Redesigning a nanobody against an AbrB family regulator

The target is an AbrB family transcriptional regulator from Bifidobacteriaceae, or possibly one domain of it: MEAGGYPPGRAAYDGNPIVRAMAAGMPLPARMLRRLADDPDANVRLALARRPDLDAGLADDLSWDAEPMVRAAIAGRGDLDERVRARLSDDMDPLVLDALGLHDRATLARRLHPIRTEPKKGGLWR

The starting nanobody, numbered sequentially along its chain: QVQLVESGGGLVQPGRSLRLSCAASGYIPDDSLMAWYRQAPGKQRELVASIRGSRRITYADSVKGRFTISRDNGKNTVYLQMNSLKPEDTAVYYCNVNFTKYWGQGTQVTVSS

All structures and binding outcomes here are computed predictions, not measurements.

1. The mutant F99W+T100L is predicted to bind far more loosely than the starting nanobody, our initial working design. In the binder's CDR3, Phe99 sits against the target's Asp65, Ala66, Arg71 and Met92, while Thr100 rests on target Asp90. The mutant has no reliable predicted pose. Tryptophan may be too bulky, or greasy leucine may suit an aspartate poorly, but the two effects can't be separated.

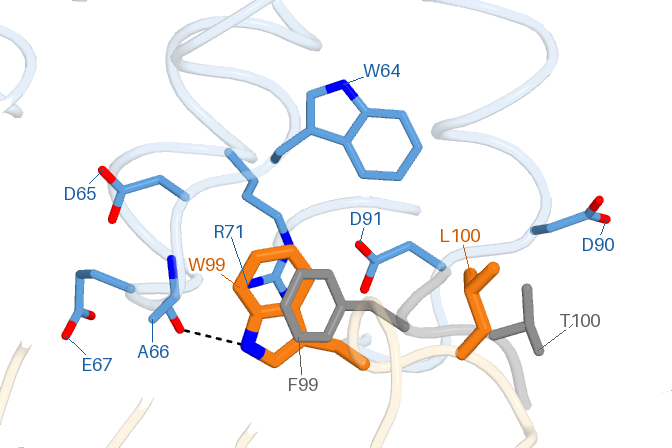
F99W+T100L near the target's Trp64, Arg71 and Asp90, with old side chains in gray, new ones in orange and target residues in blue. Dashes in these pictures mark polar contacts in a single prediction; the text follows the consensus of the predictions, so the two can differ.

2. R52K+R56T is predicted to reduce affinity sharply. Both swaps remove CDR2 arginines: Arg52 forms a salt bridge with the target's Asp61 and lies against its Trp64, and Arg56 pairs with its Asp38. Lysine keeps a positive charge and threonine does not, which may matter on this acidic patch. The model finds no convincing way to dock the mutant.

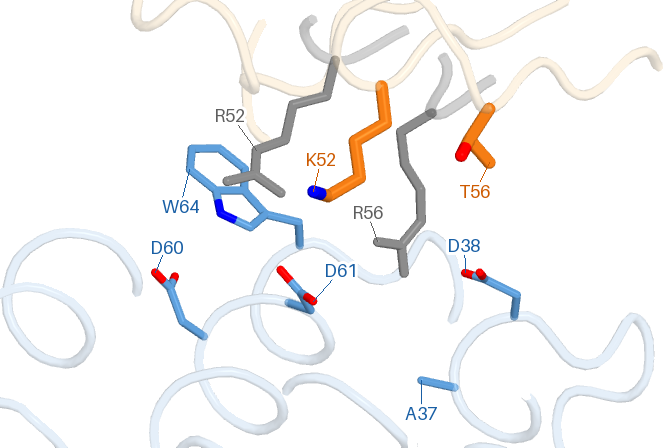
R52K+R56T with the target's Asp38, Asp61 and Trp64.

3. S54D+T58R makes for an essentially unchanged binder in the predictions. CDR2 position 54 has no consistent target contact as serine or aspartate. Thr58 only grazes the target's Ala66, whereas Arg58 reaches a salt bridge with target Asp38 but also presses against the like-charged target Arg45. Attraction and repulsion may cancel. The binder's own Arg45 and Trp103 pick up contacts with target Ile115, with no net benefit, and the swaps are not kept.

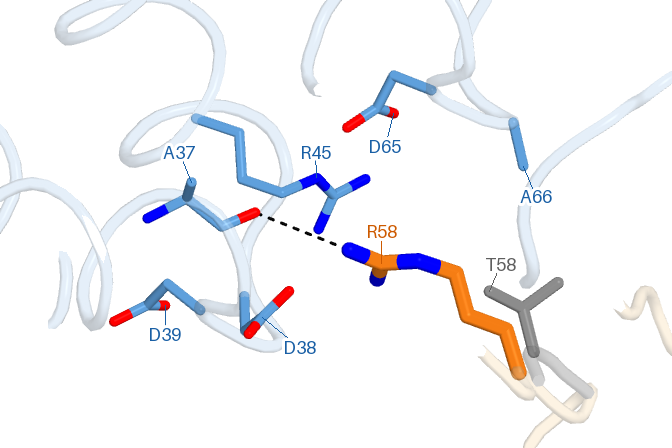
T58R with the target's Asp38, Arg45 and Ala66.

4. R52K+F99E is modelled as a much looser binder than the working design, and its placement is uncertain. Lysine shortens the side chain that reaches the target's Asp61. Glutamate replaces the ring against target Ala66 and Met92 with a negative charge close to target Asp65. That seems the harsher change, though neither is tested alone here.

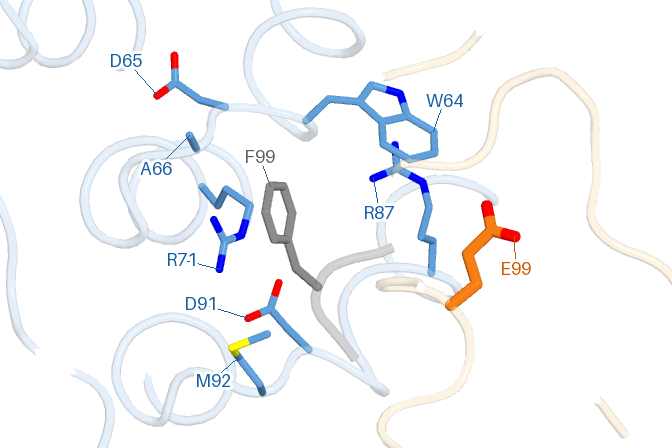
F99E laid onto the earlier design's pose, near the target's Asp65, Arg71 and Met92.

5. F99M+Y102I is expected to cut affinity heavily. Methionine keeps position 99 hydrophobic but gives up the flat ring lying against the target's Arg71 and Met92. The binder's Tyr102, also in CDR3, only brushes target Asp90. The lost ring is a plausible cause, but there is no trustworthy pose to check it against.

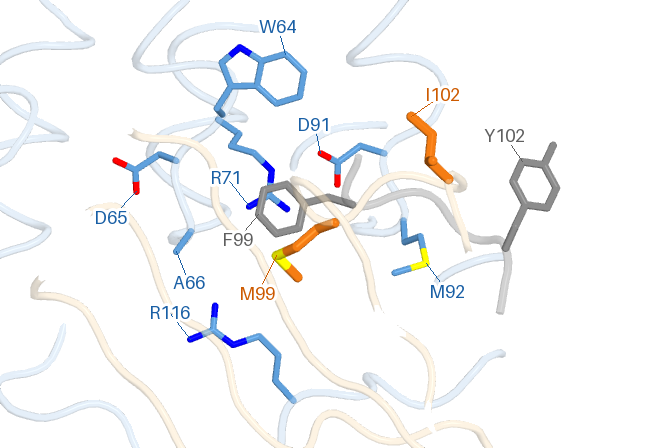
F99M+Y102I with the target's Asp65, Arg71 and Met92.

6. S32A+L33F makes for a far worse binder by prediction, with no settled pose. Both CDR1 residues face the target's Trp64, Ser32 lightly and Leu33 snugly. Phenylalanine could crowd the tryptophan, while alanine removes a small polar group, and either might contribute.

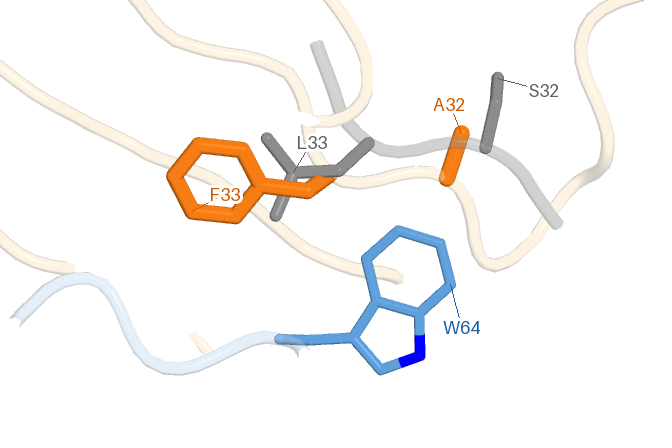
S32A+L33F beside the target's Trp64.

7. T58H+F99Y is predicted to bind more tightly than the working design. His58 settles against the target's Ala66, which threonine hardly reached. Tyr99 keeps the packing on target Asp65, Arg71 and Met92 and the backbone hydrogen bond to Met92. It trades contact with Ala66 for contact with target Trp64, and adds a hydrogen bond to that residue's backbone, as its new hydroxyl allows. The binder's Arg45 also meets target Ile115. The credit belongs to the pair, and both swaps join the working design.

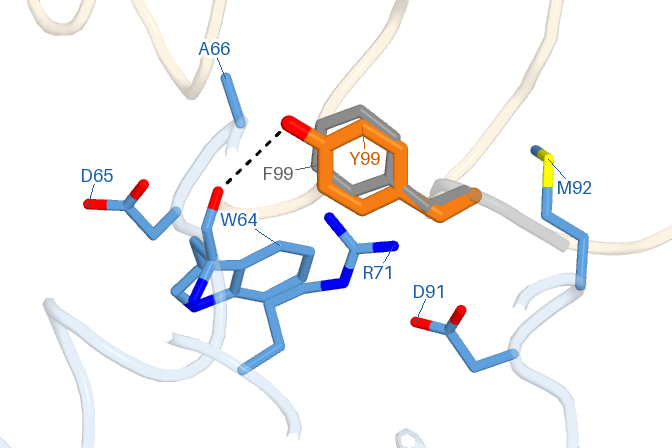
F99Y among the target's Trp64, Asp65, Arg71 and Met92.

8. R52F+N96I is predicted to weaken binding greatly. Phenylalanine cannot replace Arg52's salt bridge to the target's Asp61, and isoleucine puts a branched, nonpolar group where CDR3's Asn96 skims target Met92. No dependable complex emerges to show which matters more.

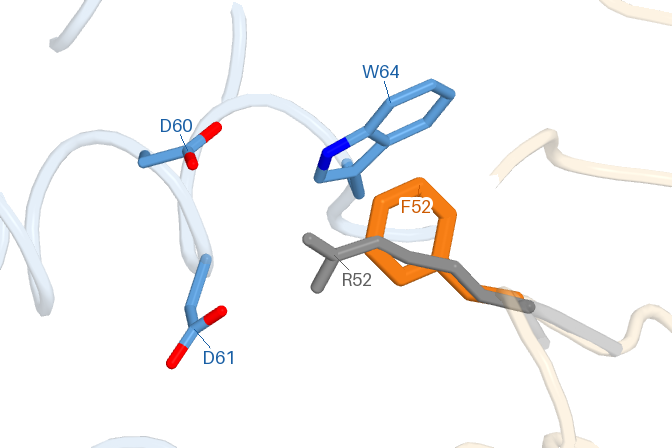
R52F laid onto the earlier design's pose, by the target's Asp60, Asp61 and Trp64.

9. R52S alone makes for a much poorer predicted binder, again without a credible pose. Serine has neither the charge to pair with the target's Asp61 nor the length to lie along its Trp64. This single swap shows that the predicted interface leans heavily on position 52.

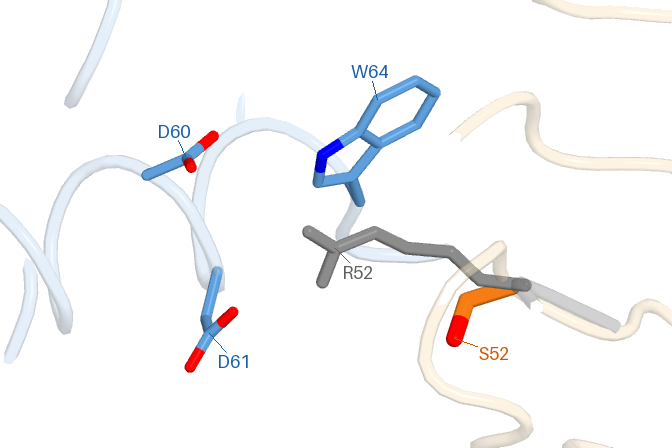
R52S laid onto the earlier design's pose, with the target's Asp61 and Trp64.

10. R52K is expected to be on par with the working design. Lysine still lies on the target's Trp64 but loses the salt bridge to its Asp61. The binder's Arg56 gains a hydrogen bond to that aspartate's backbone, while Tyr99 loses its bond to the Trp64 backbone. A long, positive side chain seems to be enough, even without the bridge. This also casts suspicion on R56T and F99E in mutants 2 and 4, although those were built on the starting sequence. Arg52 stays.

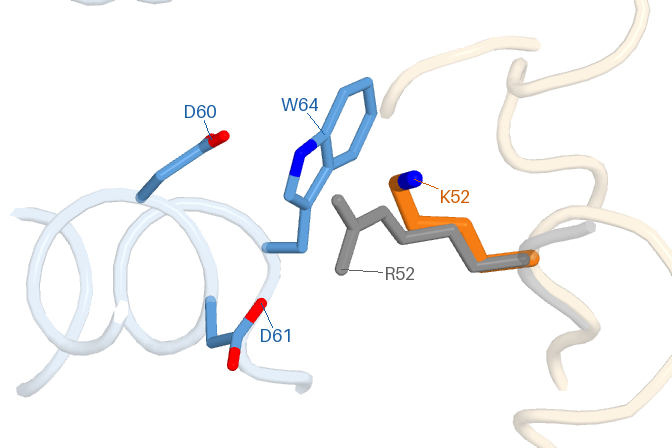
R52K next to the target's Asp61 and Trp64.

11. Y99I is predicted to lower affinity drastically, and the mutant cannot be placed with confidence. Isoleucine has no hydroxyl for the target's Trp64 backbone and no ring to spread across its Asp65, Arg71 and Met92. Since phenylalanine also docks without a hydroxyl, ring shape is probably what is missed. Being hydrophobic does not appear sufficient.

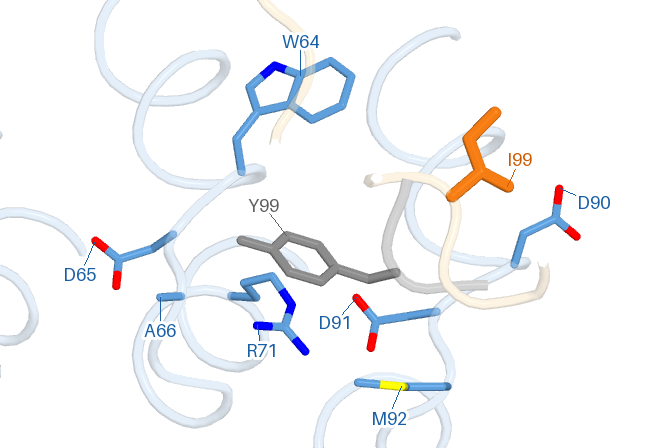
Y99I amid the target's Trp64, Asp65, Arg71 and Met92.

12. R52Y makes for a far worse binder in the model. Tyrosine both packs against the target's Trp64 and hydrogen-bonds to it, but the salt bridge to target Asp61 is gone, and the binder's Lys101 ends up near the like-charged target Arg105. Lysine at 52 loses the same bridge harmlessly, so the likelier problem is giving up a flexible, positive side chain beside the target's acids.

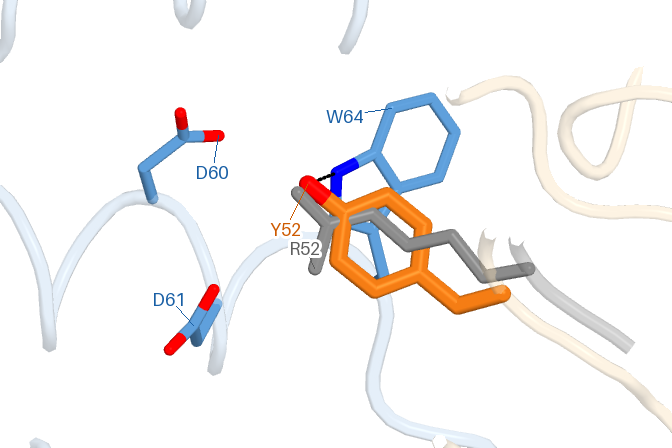
R52Y with the target's Asp60, Asp61 and Trp64.

13. S32F+N96M is expected to bind far more loosely than the working design. Two small polar residues at the margins, Ser32 by the target's Trp64 and Asn96 by its Met92, become larger and greasier. They may crowd the interface or disturb their own loops, but no firm pose is available to tell.

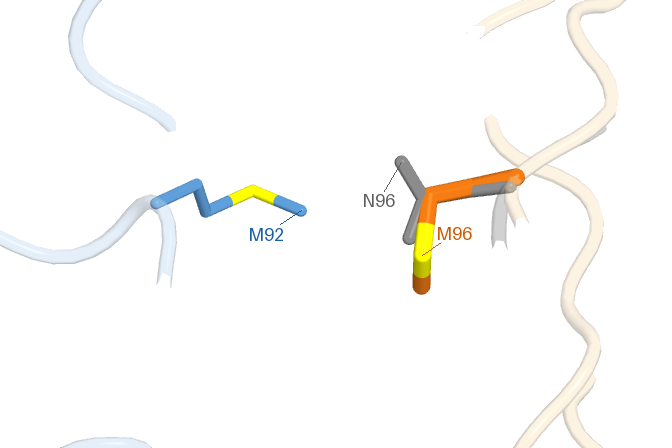
N96M laid onto the earlier design's pose, beside the target's Met92.

14. Y102D is predicted to enhance affinity. In the working design, this CDR3 position makes no steady contact with the target, and it makes none as aspartate either, so the contacts don't explain the gain. An effect on loop shape or overall charge is possible. Asp102 is carried forward.

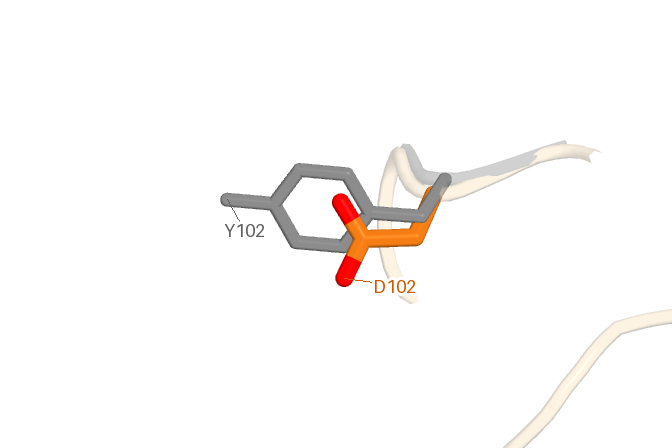
Y102D, with no target residue close enough to be drawn.

15. R56Y+T100I makes for a much weaker predicted binder that finds no clear docking position. Tyrosine removes Arg56's salt bridge with the target's Asp38, and isoleucine removes the hydroxyl from Thr100, next to target Asp90. Both make the binder less polar opposite an acid, so either could be costly.

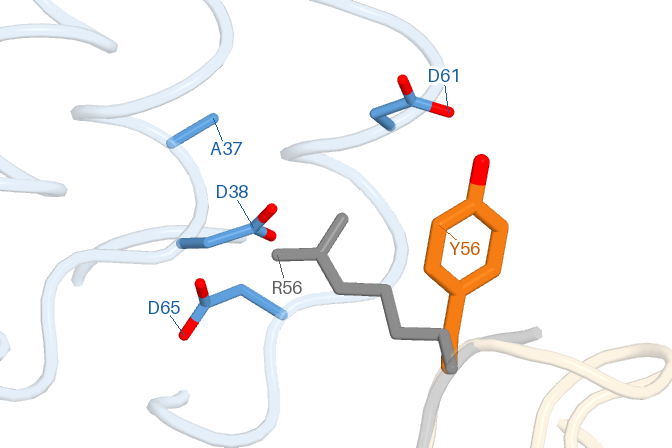
R56Y laid onto the earlier design's pose, near the target's Asp38 and Asp61.

16. R56S+Y99G is modelled as far looser than the working design, with no reliable pose. Serine gives up the charge pairing with the target's Asp38. Glycine strips away the whole side chain that lies among target Trp64, Asp65, Arg71 and Met92, and may also make CDR3 floppier. With both lost together, the blame can't be divided.

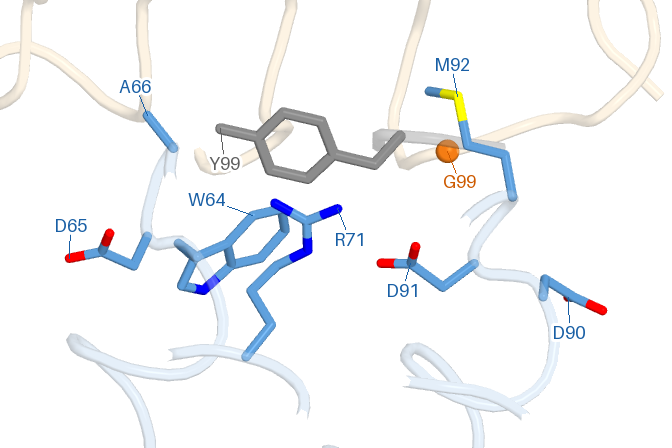
Y99G laid onto the earlier design's pose, among the target's Trp64, Asp65, Arg71 and Met92.

17. H58T is predicted to reduce affinity, plainly but not drastically. Restoring the original threonine tests half of mutant 7 and indicates that histidine contributes in its own right. Both side chains touch the target's Ala66 here, so the contacts leave the difference unexplained, though a flat ring may cover the alanine better. His58 stays.

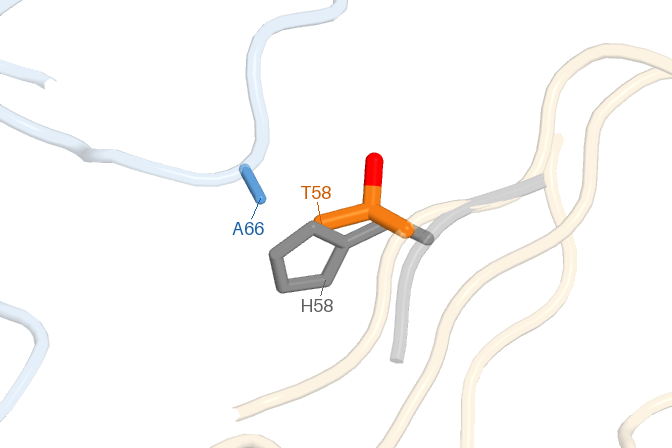
H58T against the target's Ala66.

18. S32N makes for a better binder in the predictions. Asparagine, like serine, only skims the target's Trp64. The new contact appears elsewhere, as a salt bridge between the binder's framework Glu46 and the target's Arg116. A subtle shift in how the nanobody sits could connect the two, but that is an inference. The swap is kept.

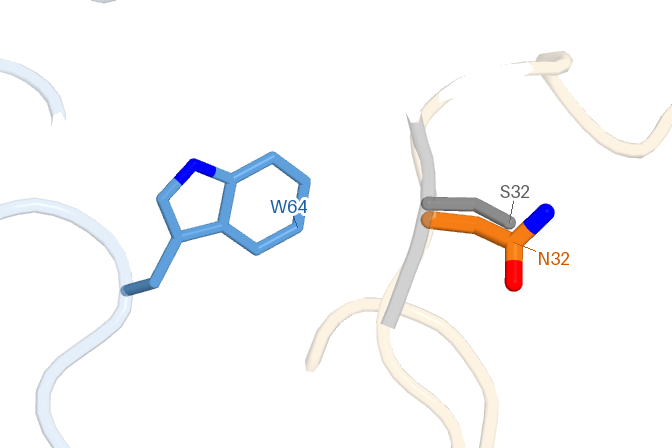
S32N beside the target's Trp64.

The best design overall is T58H+F99Y+Y102D+S32N. It has a confidently modelled interface and is predicted to bind far better than the starting nanobody: QVQLVESGGGLVQPGRSLRLSCAASGYIPDDNLMAWYRQAPGKQRELVASIRGSRRIHYADSVKGRFTISRDNGKNTVYLQMNSLKPEDTAVYYCNVNYTKDWGQGTQVTVSS

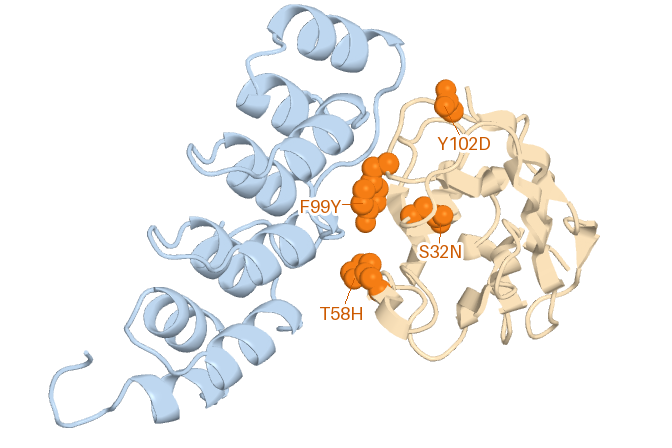
The whole final complex, with the target in pale blue, the binder in pale orange and side chains that differ from the start as orange spheres.

The predictions favor a binder built around the target's Trp64 and Met92. The binder's Leu33, Arg52, Asn98 and Tyr99 surround the tryptophan, and its Tyr37, Tyr99 and Trp103 meet the methionine. Position 99 appears to want a six-membered aromatic ring, either phenylalanine or tyrosine, with tyrosine adding a hydrogen bond. Isoleucine there is strongly disfavored, as are the double mutants carrying tryptophan, methionine, glutamate or glycine.

Opposite the target's Asp61 and Asp38, the predictions favor long, positive side chains. Position 52 takes arginine or lysine, but not serine or tyrosine. Arg56 pairs with both acids in the final design and is worth keeping, though it was only ever replaced alongside another swap. Histidine is preferred over threonine at 58, against target Ala66, while arginine there comes close to the target's Arg45 and shows no net gain in the mutant carrying it.

At the edges, the predictions favor polar residues: asparagine at 32, aspartate at 102, and the original Asn96 and Thr100. Every double mutant that makes 32, 96 or 100 greasier fares badly. The framework is also worth preserving, since the binder's Arg45 and Glu46 hold the target's Ile115 and Arg116, and its Leu47 joins His58 on Ala66.